# Editing a nanobody against a DUF2384 domain-containing protein

The target is a DUF2384 domain-containing protein from Pseudomonadota, or possibly one domain of it: MPDSEHARAKETLLSKLGQMIEDGCGVRDDSELAGWLDTWLAEPLPELNGATPAQLLLAEGGQQQVEGLLERMRGGLPG

The starting binder is a nanobody: QVQLQESGGGLVQAGGSLRLSCAASGNSLYLLVLGWYRQAPGKEREFVAAITRSGSTNYADSVKGRFTISRDNAKNTVYLQMNSLKPEDTAVYYCASLLSGYWGQGTQVTVSS

Predicted starting complex, target first:
Amino acid sequence: MPDSEHARAKETLLSKLGQMIEDGCGVRDDSELAGWLDTWLAEPLPELNGATPAQLLLAEGGQQQVEGLLERMRGGLPG
Amino acid sequence: QVQLQESGGGLVQAGGSLRLSCAASGNSLYLLVLGWYRQAPGKEREFVAAITRSGSTNYADSVKGRFTISRDNAKNTVYLQMNSLKPEDTAVYYCASLLSGYWGQGTQVTVSS
């Protein structure tokens, strides 16, 4: 992924993440969210069989799939 | 992969105070935003307060000025100090990790008039 496309994908994901948090609890802290997102993008996920969201972003349609992963996080079942 | 355990609930007279604690464990990636919600019988669960790892907070209008959320990042513990309690604060209080969707089992707070 070219650097400018990667940066735009991260900006879109960051905006979605910020909106999810604001909708849920009204708090916004963009500096913490950017660092969190970088860490999460590099995290091997079981639902991806150990692949990372960053790897998924390289595939066609990957950004939408990563957005879907984020969406599922905010509405998770009670533990 | 987060566990949340609330404590500190109980019975208190109106005007009194309680301090709730929520011990969090597991993958700290999912502990960025922690919060408290509550649910009274026959009502929907409602937002009470939230705090980020950096300390930014938000409160429901109904508790502003009376409740204070704080956290100790070294202990992965979030607190809710509840002062000037009213009977309408009676509810089960839940700790939540907002980015992971994990919730604790709840702790009952009962405020008698």

The site includes target helix residues Leu17, Ile21, Cys25, Glu32, Leu33 and Trp36, the loop from Gly26 to Asp29, and a stretch from Met73 to Pro78. The nanobody lays CDR1 against target Trp36, CDR2 along that loop, and CDR3 on the hydrophobic surface around target Ile21.

Numbering is sequential along each chain and follows no antibody scheme. Edited residues always belong to the binder, and the baseline is the best design so far. The structures are predictions and every outcome is inferred from them, with nothing measured.

1. The first candidate is Ser56Gly/Asn58Leu, in CDR2. Ser56 grazes target Val27, while Asn58 hydrogen-bonds to the backbone of target Cys25 and rests against target Gly26. Predicted binding is greatly reduced. The nanobody cannot be placed reliably, so there are no new contacts to read. Leucine's inability to form that hydrogen bond is a plausible cause, though glycine may also loosen the loop.

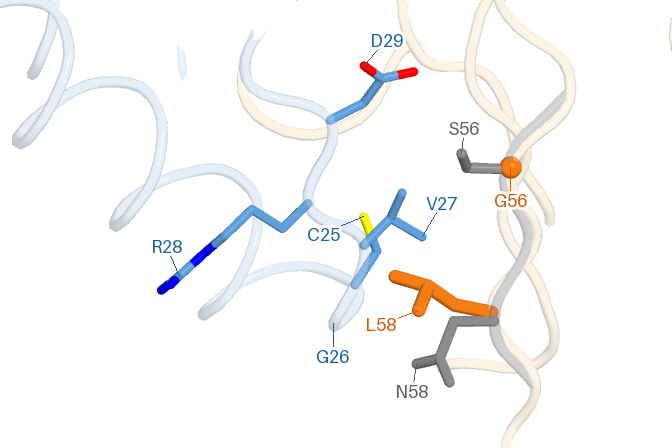
Ser56Gly/Asn58Leu is overlaid on the baseline pose beside target Cys25 to Asp29, with old side chains gray, new ones orange and target residues blue. Each close-up shows one of several predicted models, with close polar atoms joined by dashes; only those that persist from model to model count as bonds in the text.

2. Tyr30Leu/Thr57Val changes a CDR1 tyrosine lying against target Met73 and a CDR2 threonine that brushes target Val27. The modelled interaction gets weaker. No dependable binding arrangement emerges, and the loss cannot be assigned to either edit.

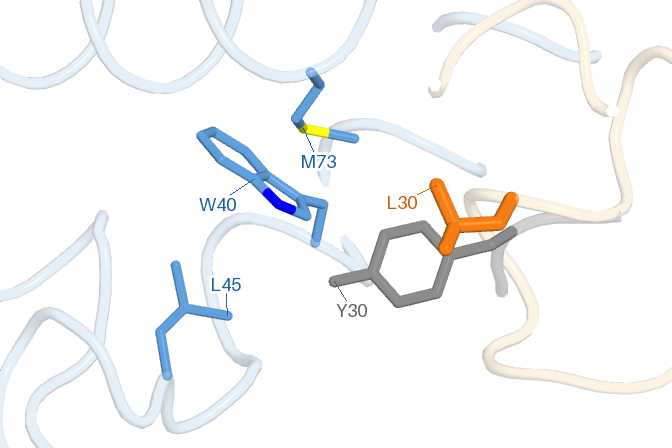
Tyr30Leu is overlaid on the baseline pose near target Trp40, Leu45 and Met73.

3. Val33Ile/Leu98Ile alters two hydrophobic contacts, CDR1 Val33 with target Ile21 and CDR3 Leu98 with target Cys25. Predicted binding is improved, and both edits enter the baseline. Ile33 stays on target Ile21, whereas Ile98 only skims target Ile21 and Cys25. Binder Thr52 gains a hydrogen bond to target Glu32, and binder Tyr30 leaves target Met73. The extra carbon at position 33 may fill space better, but its effect is not isolated.

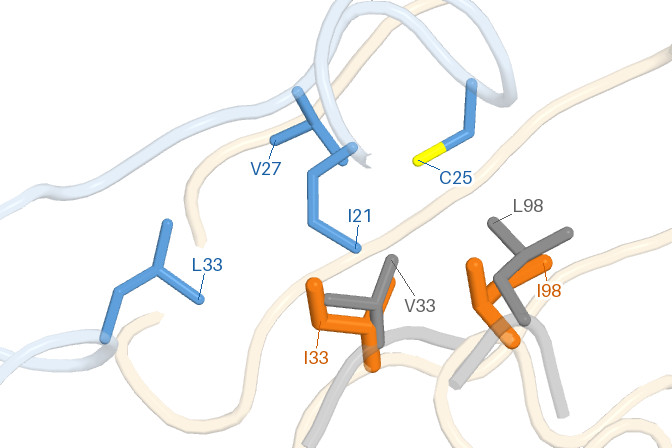
Val33Ile/Leu98Ile is shown with target Ile21, Cys25, Val27 and Leu33.

4. Next is Tyr30Gly/Ser56Lys. Tyr30 now makes only glancing contact with target Trp36, Trp40 and Leu45, as Ser56 does with target Val27. Predicted binding is essentially unchanged, so the baseline stays. Gly30 has no lasting contact, while Lys56 forms a salt bridge with target Asp29. Binder Thr52 meets target Arg28 but loses its bond to target Glu32, and binder Leu29 leaves target Glu43. These changes may cancel.

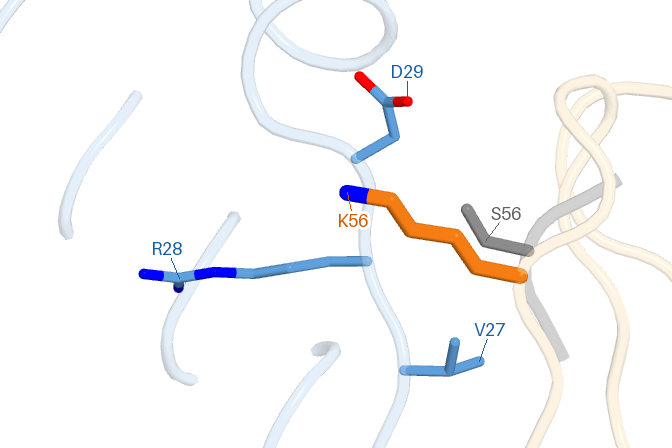
Ser56Lys is shown beside target Val27, Arg28 and Asp29.

5. In Thr52Lys/Ser100Met, the old CDR2 threonine sits against target Val27 and hydrogen-bonds to target Glu32, while the CDR3 serine has no consistent partner. The result is a predicted loss, with no trustworthy placement. Despite the acidic residues nearby, lysine may be too long for the threonine's space, although Met100 could also contribute.

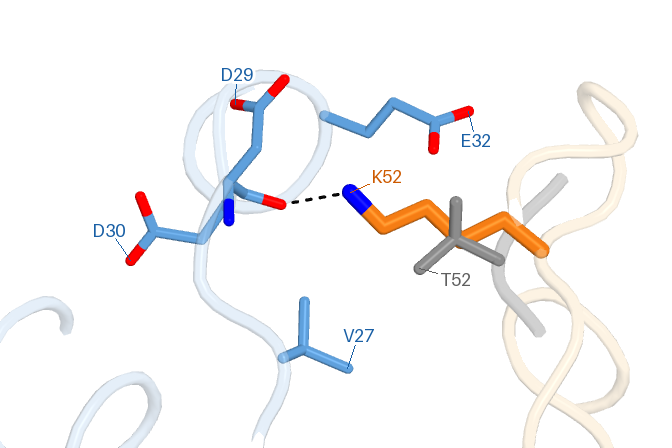
Thr52Lys is shown with target Val27, Asp29, Asp30 and Glu32.

6. Thr57Ala shortens a CDR2 residue that only just reaches target Val27. The modelled interaction holds about level, and the edit is not kept. Alanine makes the same faint contact, suggesting that the threonine side chain adds little here.

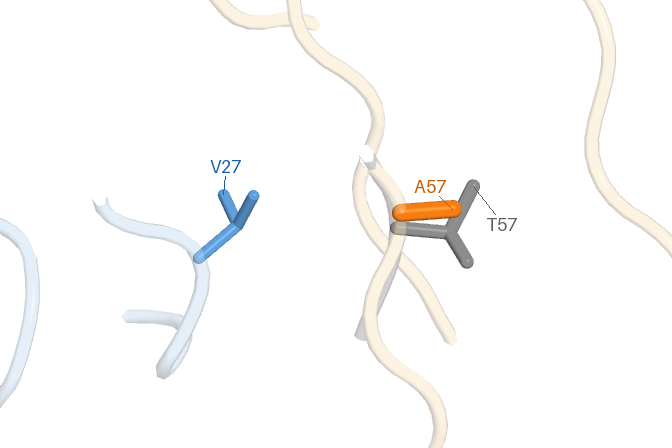
Thr57Ala is shown next to target Val27.

7. Ser56Lys/Ile98Phe replaces two lightly engaged residues, Ser56 near target Val27 and Ile98 near target Ile21 and Cys25. There is no clear predicted gain or loss, and the baseline stands. Lys56 again pairs with target Asp29, and Phe98 lies against target Cys25 and Leu77. Target Glu32 trades its hydrogen bond with binder Thr52 for one with the backbone of binder Arg53. The contacts do not explain why the added packing brings no benefit.

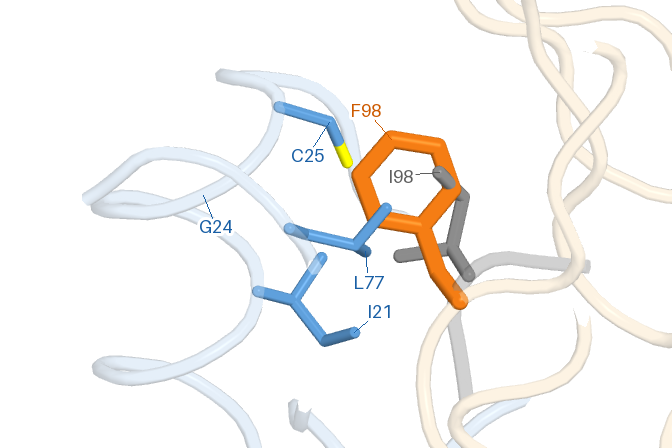
Ile98Phe is shown among target Ile21, Gly24, Cys25 and Leu77.

8. Leu32Asn/Arg53Leu edits CDR1 Leu32, which leans on target Glu32 and Trp36, and CDR2 Arg53, whose initial salt bridge to target Glu32 has faded to a marginal contact. Predicted binding stays about the same, and neither edit is retained. Asn32 only brushes target Trp36, and Leu53 grazes target Glu32, which loses its bond to binder Thr52. Binder Tyr30 may compensate by settling against target Trp36 and Met73 and hydrogen-bonding to target Trp40.

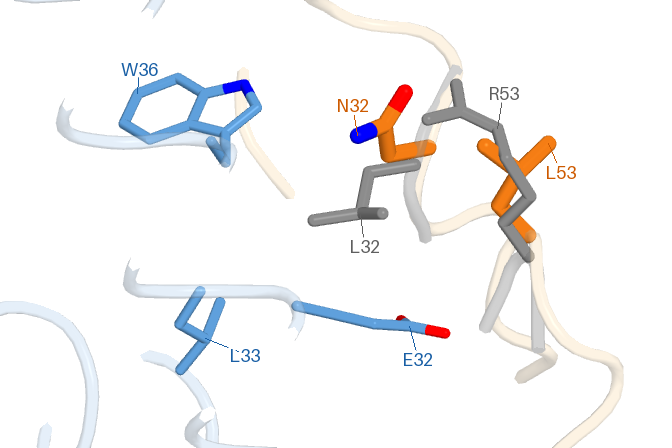
Leu32Asn/Arg53Leu is shown with target Glu32, Leu33 and Trp36.

9. Arg53Tyr/Asn58Ile replaces the arginine at the edge of target Glu32 and the asparagine that meets target Gly26 and bonds to the backbone of target Cys25. A large predicted loss follows, and the binding geometry becomes uncertain. As in the first candidate, a hydrophobic residue displaces the Asn58 amide, which points to the missing hydrogen bond without clearing Tyr53.

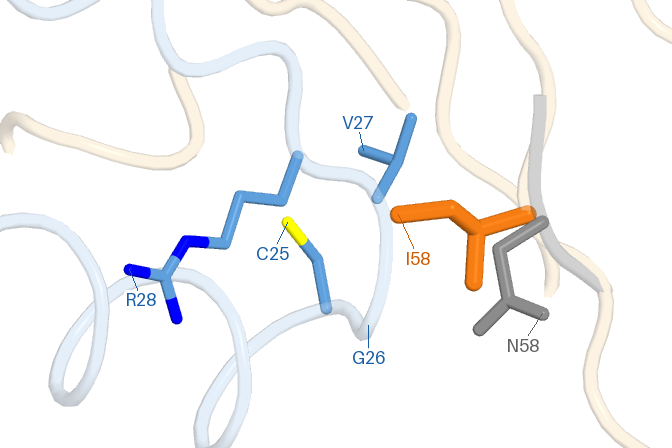
Asn58Ile is overlaid on the baseline pose beside target Cys25, Gly26, Val27 and Arg28.

10. Leu99Tyr changes the CDR3 leucine nestled against target Ile21, Trp36 and Met73. Predicted binding is reduced, and the complex has no reliable arrangement. A rigid ring with a polar tip probably fits this hydrophobic patch less well than an aliphatic chain.

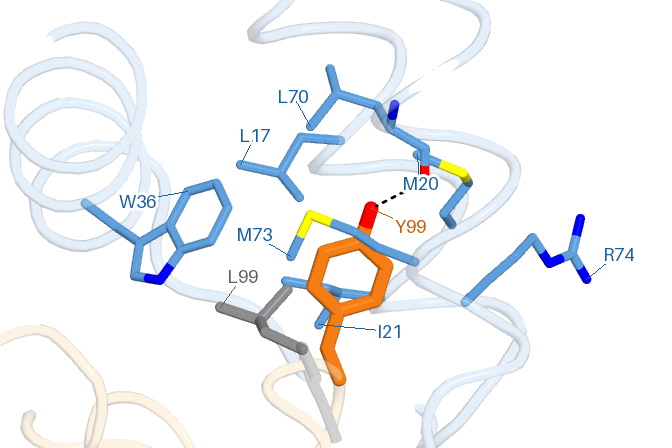
Leu99Tyr is shown with target residues including Leu17, Ile21, Trp36 and Met73.

11. Ser56Lys/Leu99Met changes that same leucine, along with the serine that grazes target Val27. The modelled interaction gets stronger, and this candidate becomes the baseline. Met99 contacts target Leu17, Ile21, Leu33 and Trp36, and Lys56 makes its salt bridge to target Asp29. The hydrogen bond to target Glu32 again shifts from binder Thr52 to the Arg53 backbone, while binder Asn27 loses a bond to target Glu43. Since earlier Lys56 candidates were neutral, flexible methionine fitting between the helices is a likely contributor, though the gain belongs to the pair.

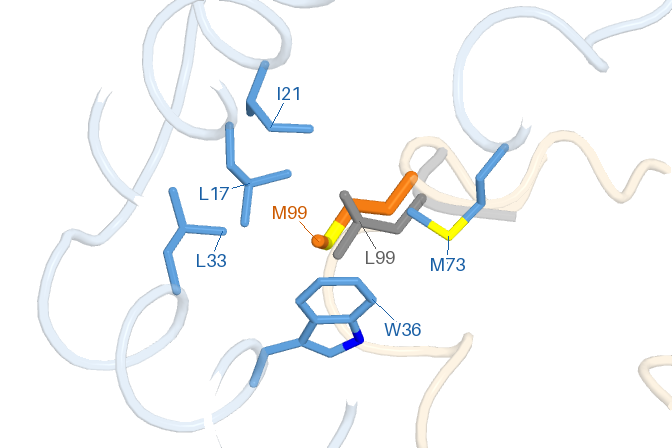
Leu99Met is shown among target Leu17, Ile21, Leu33, Trp36 and Met73.

12. Ile33Val/Asn58Leu shortens the residue on target Ile21 and replaces the asparagine bonded to the backbone of target Cys25. Predicted binding falls sharply. Val33 still meets target Ile21, and Leu58 keeps the asparagine's contacts with target Gly26 and Val27, but the hydrogen bond is gone. Binder Arg53 and Ser54 also lose bonds to target Glu32. Every candidate lacking Asn58 has fared much worse, so its amide probably matters, although it is never edited alone.

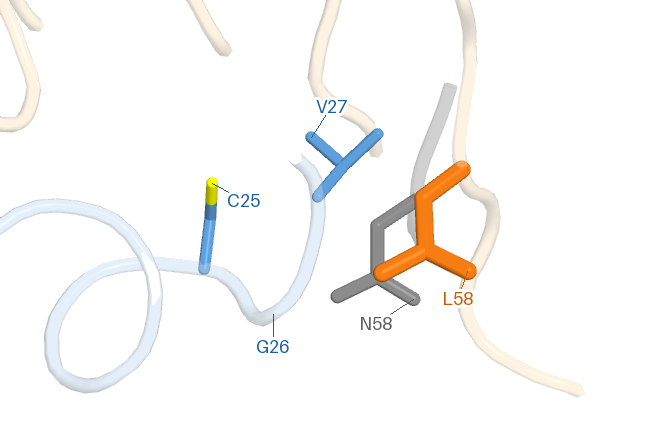
Asn58Leu is shown beside target Cys25, Gly26 and Val27.

13. Arg53Gly removes the side chain from a CDR2 residue that now hydrogen-bonds to target Glu32 through its backbone. This gives a predicted gain and is carried forward. Gly53 keeps the backbone bond, while binder Ser54 loses a hydrogen bond to the same glutamate. The contacts do not account for the improvement; perhaps glycine lets the loop sit with less strain.

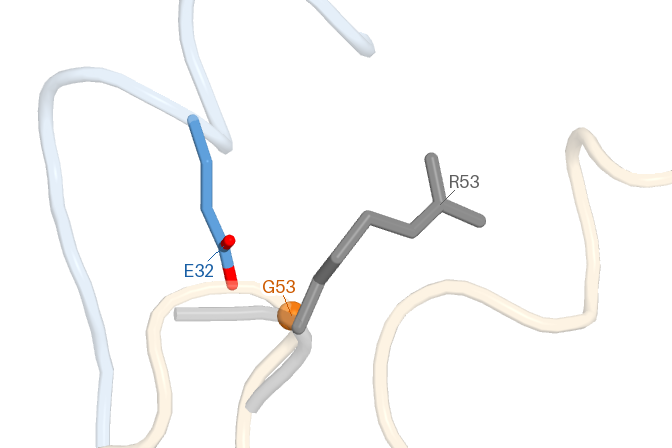
Arg53Gly is shown next to target Glu32.

14. Leu29Val/Ile33Thr makes two CDR1 residues smaller. Leu29 lies across target Trp36, Thr39 and Trp40, with a backbone hydrogen bond to target Trp36, and Ile33 covers target Ile21. The modelled interaction becomes much weaker. Val29 keeps the bond but no longer reaches target Trp40, and Thr33 leaves target Ile21. Lost hydrophobic contact at either position could be responsible, and a new hydrogen bond from binder Tyr37 to the backbone of target Gly24 does not make up for it.

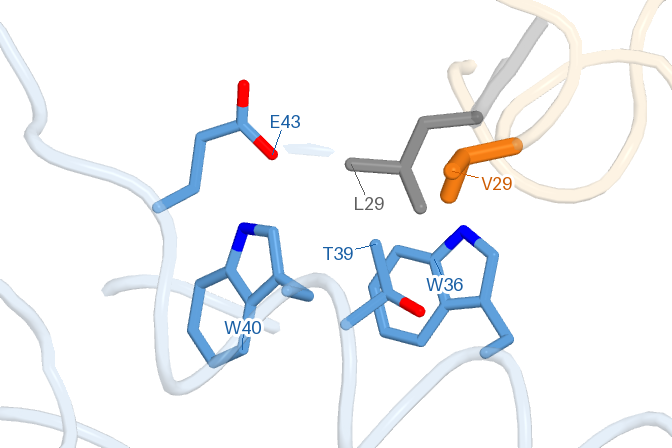
Leu29Val is shown with target Trp36, Thr39, Trp40 and Glu43.

15. Lys56Ile replaces the CDR2 lysine that is salt-bridged to target Asp29. Predicted binding is reduced. Ile56 rests against target Val27 and Asp29 but offers no charge, and binder Thr52 loses contact with target Arg28. This single edit suggests that charge pairing is worth more here than extra hydrophobic contact.

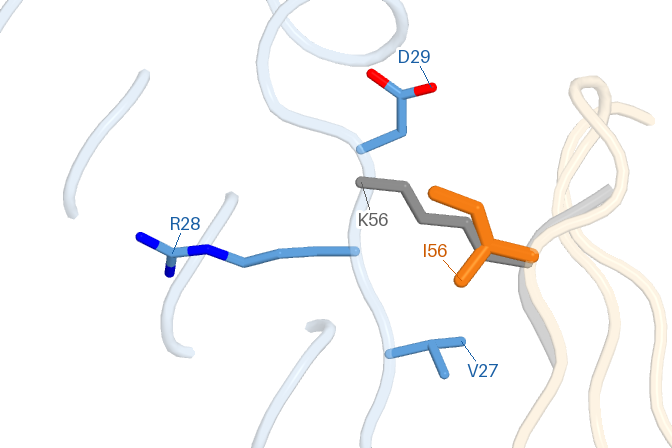
Lys56Ile is shown beside target Val27, Arg28 and Asp29.

16. Ser54Tyr/Met99Asp changes a CDR2 serine that hydrogen-bonds to target Asp29 and, through its backbone, to target Glu32, together with the methionine among target Leu17, Ile21, Leu33 and Trp36. The predicted loss is large, and no convincing placement is found. Burying a carboxylate in that hydrophobic patch is probably costly, and tyrosine may also crowd the serine's position.

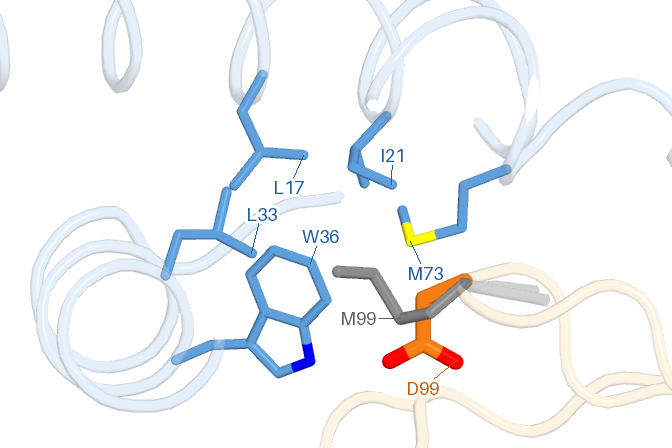
Met99Asp is overlaid on the baseline pose among target Leu17, Ile21, Leu33, Trp36 and Met73.

The best design overall is candidate 13, carrying Val33Ile/Arg53Gly/Ser56Lys/Leu98Ile/Leu99Met: QVQLQESGGGLVQAGGSLRLSCAASGNSLYLLILGWYRQAPGKEREFVAAITGSGKTNYADSVKGRFTISRDNAKNTVYLQMNSLKPEDTAVYYCASIMSGYWGQGTQVTVSS

Its predicted binding is greatly improved over the start, and the modelled interface is moderately confident.

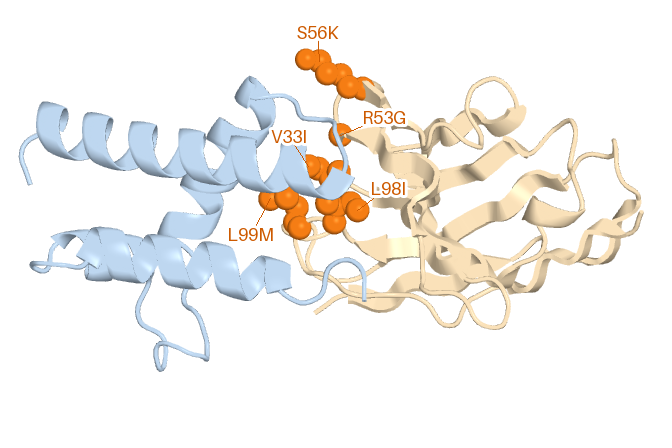
The whole final complex is shown with the target pale blue, the binder pale orange and the side chains that differ from the start as orange spheres.

Against this target, the predictions favor aliphatic side chains on the helices. At binder position 99, facing target Leu17, Ile21, Leu33 and Trp36, they favor methionine, at least alongside Lys56. They also support keeping binder Leu29 across target Trp36 and Trp40, and binder Ile33 on target Ile21. Along the target loop they favor specific polar partners: binder Asn58 for the backbone of target Cys25, and binder Lys56 for target Asp29. Small residues appear to suit binder positions 52 to 54, with the clearest evidence for Gly53. Binder position 57 tolerates alanine, and position 98 seems to accept several hydrophobic side chains.

The predictions argue directly against tyrosine at binder position 99 and against trading Lys56 for isoleucine. On the less direct evidence of paired edits, they also discourage hydrophobic replacements for Asn58, a negative charge at 99, bulky residues at 52 or 54, and shrinking 29 and 33 together.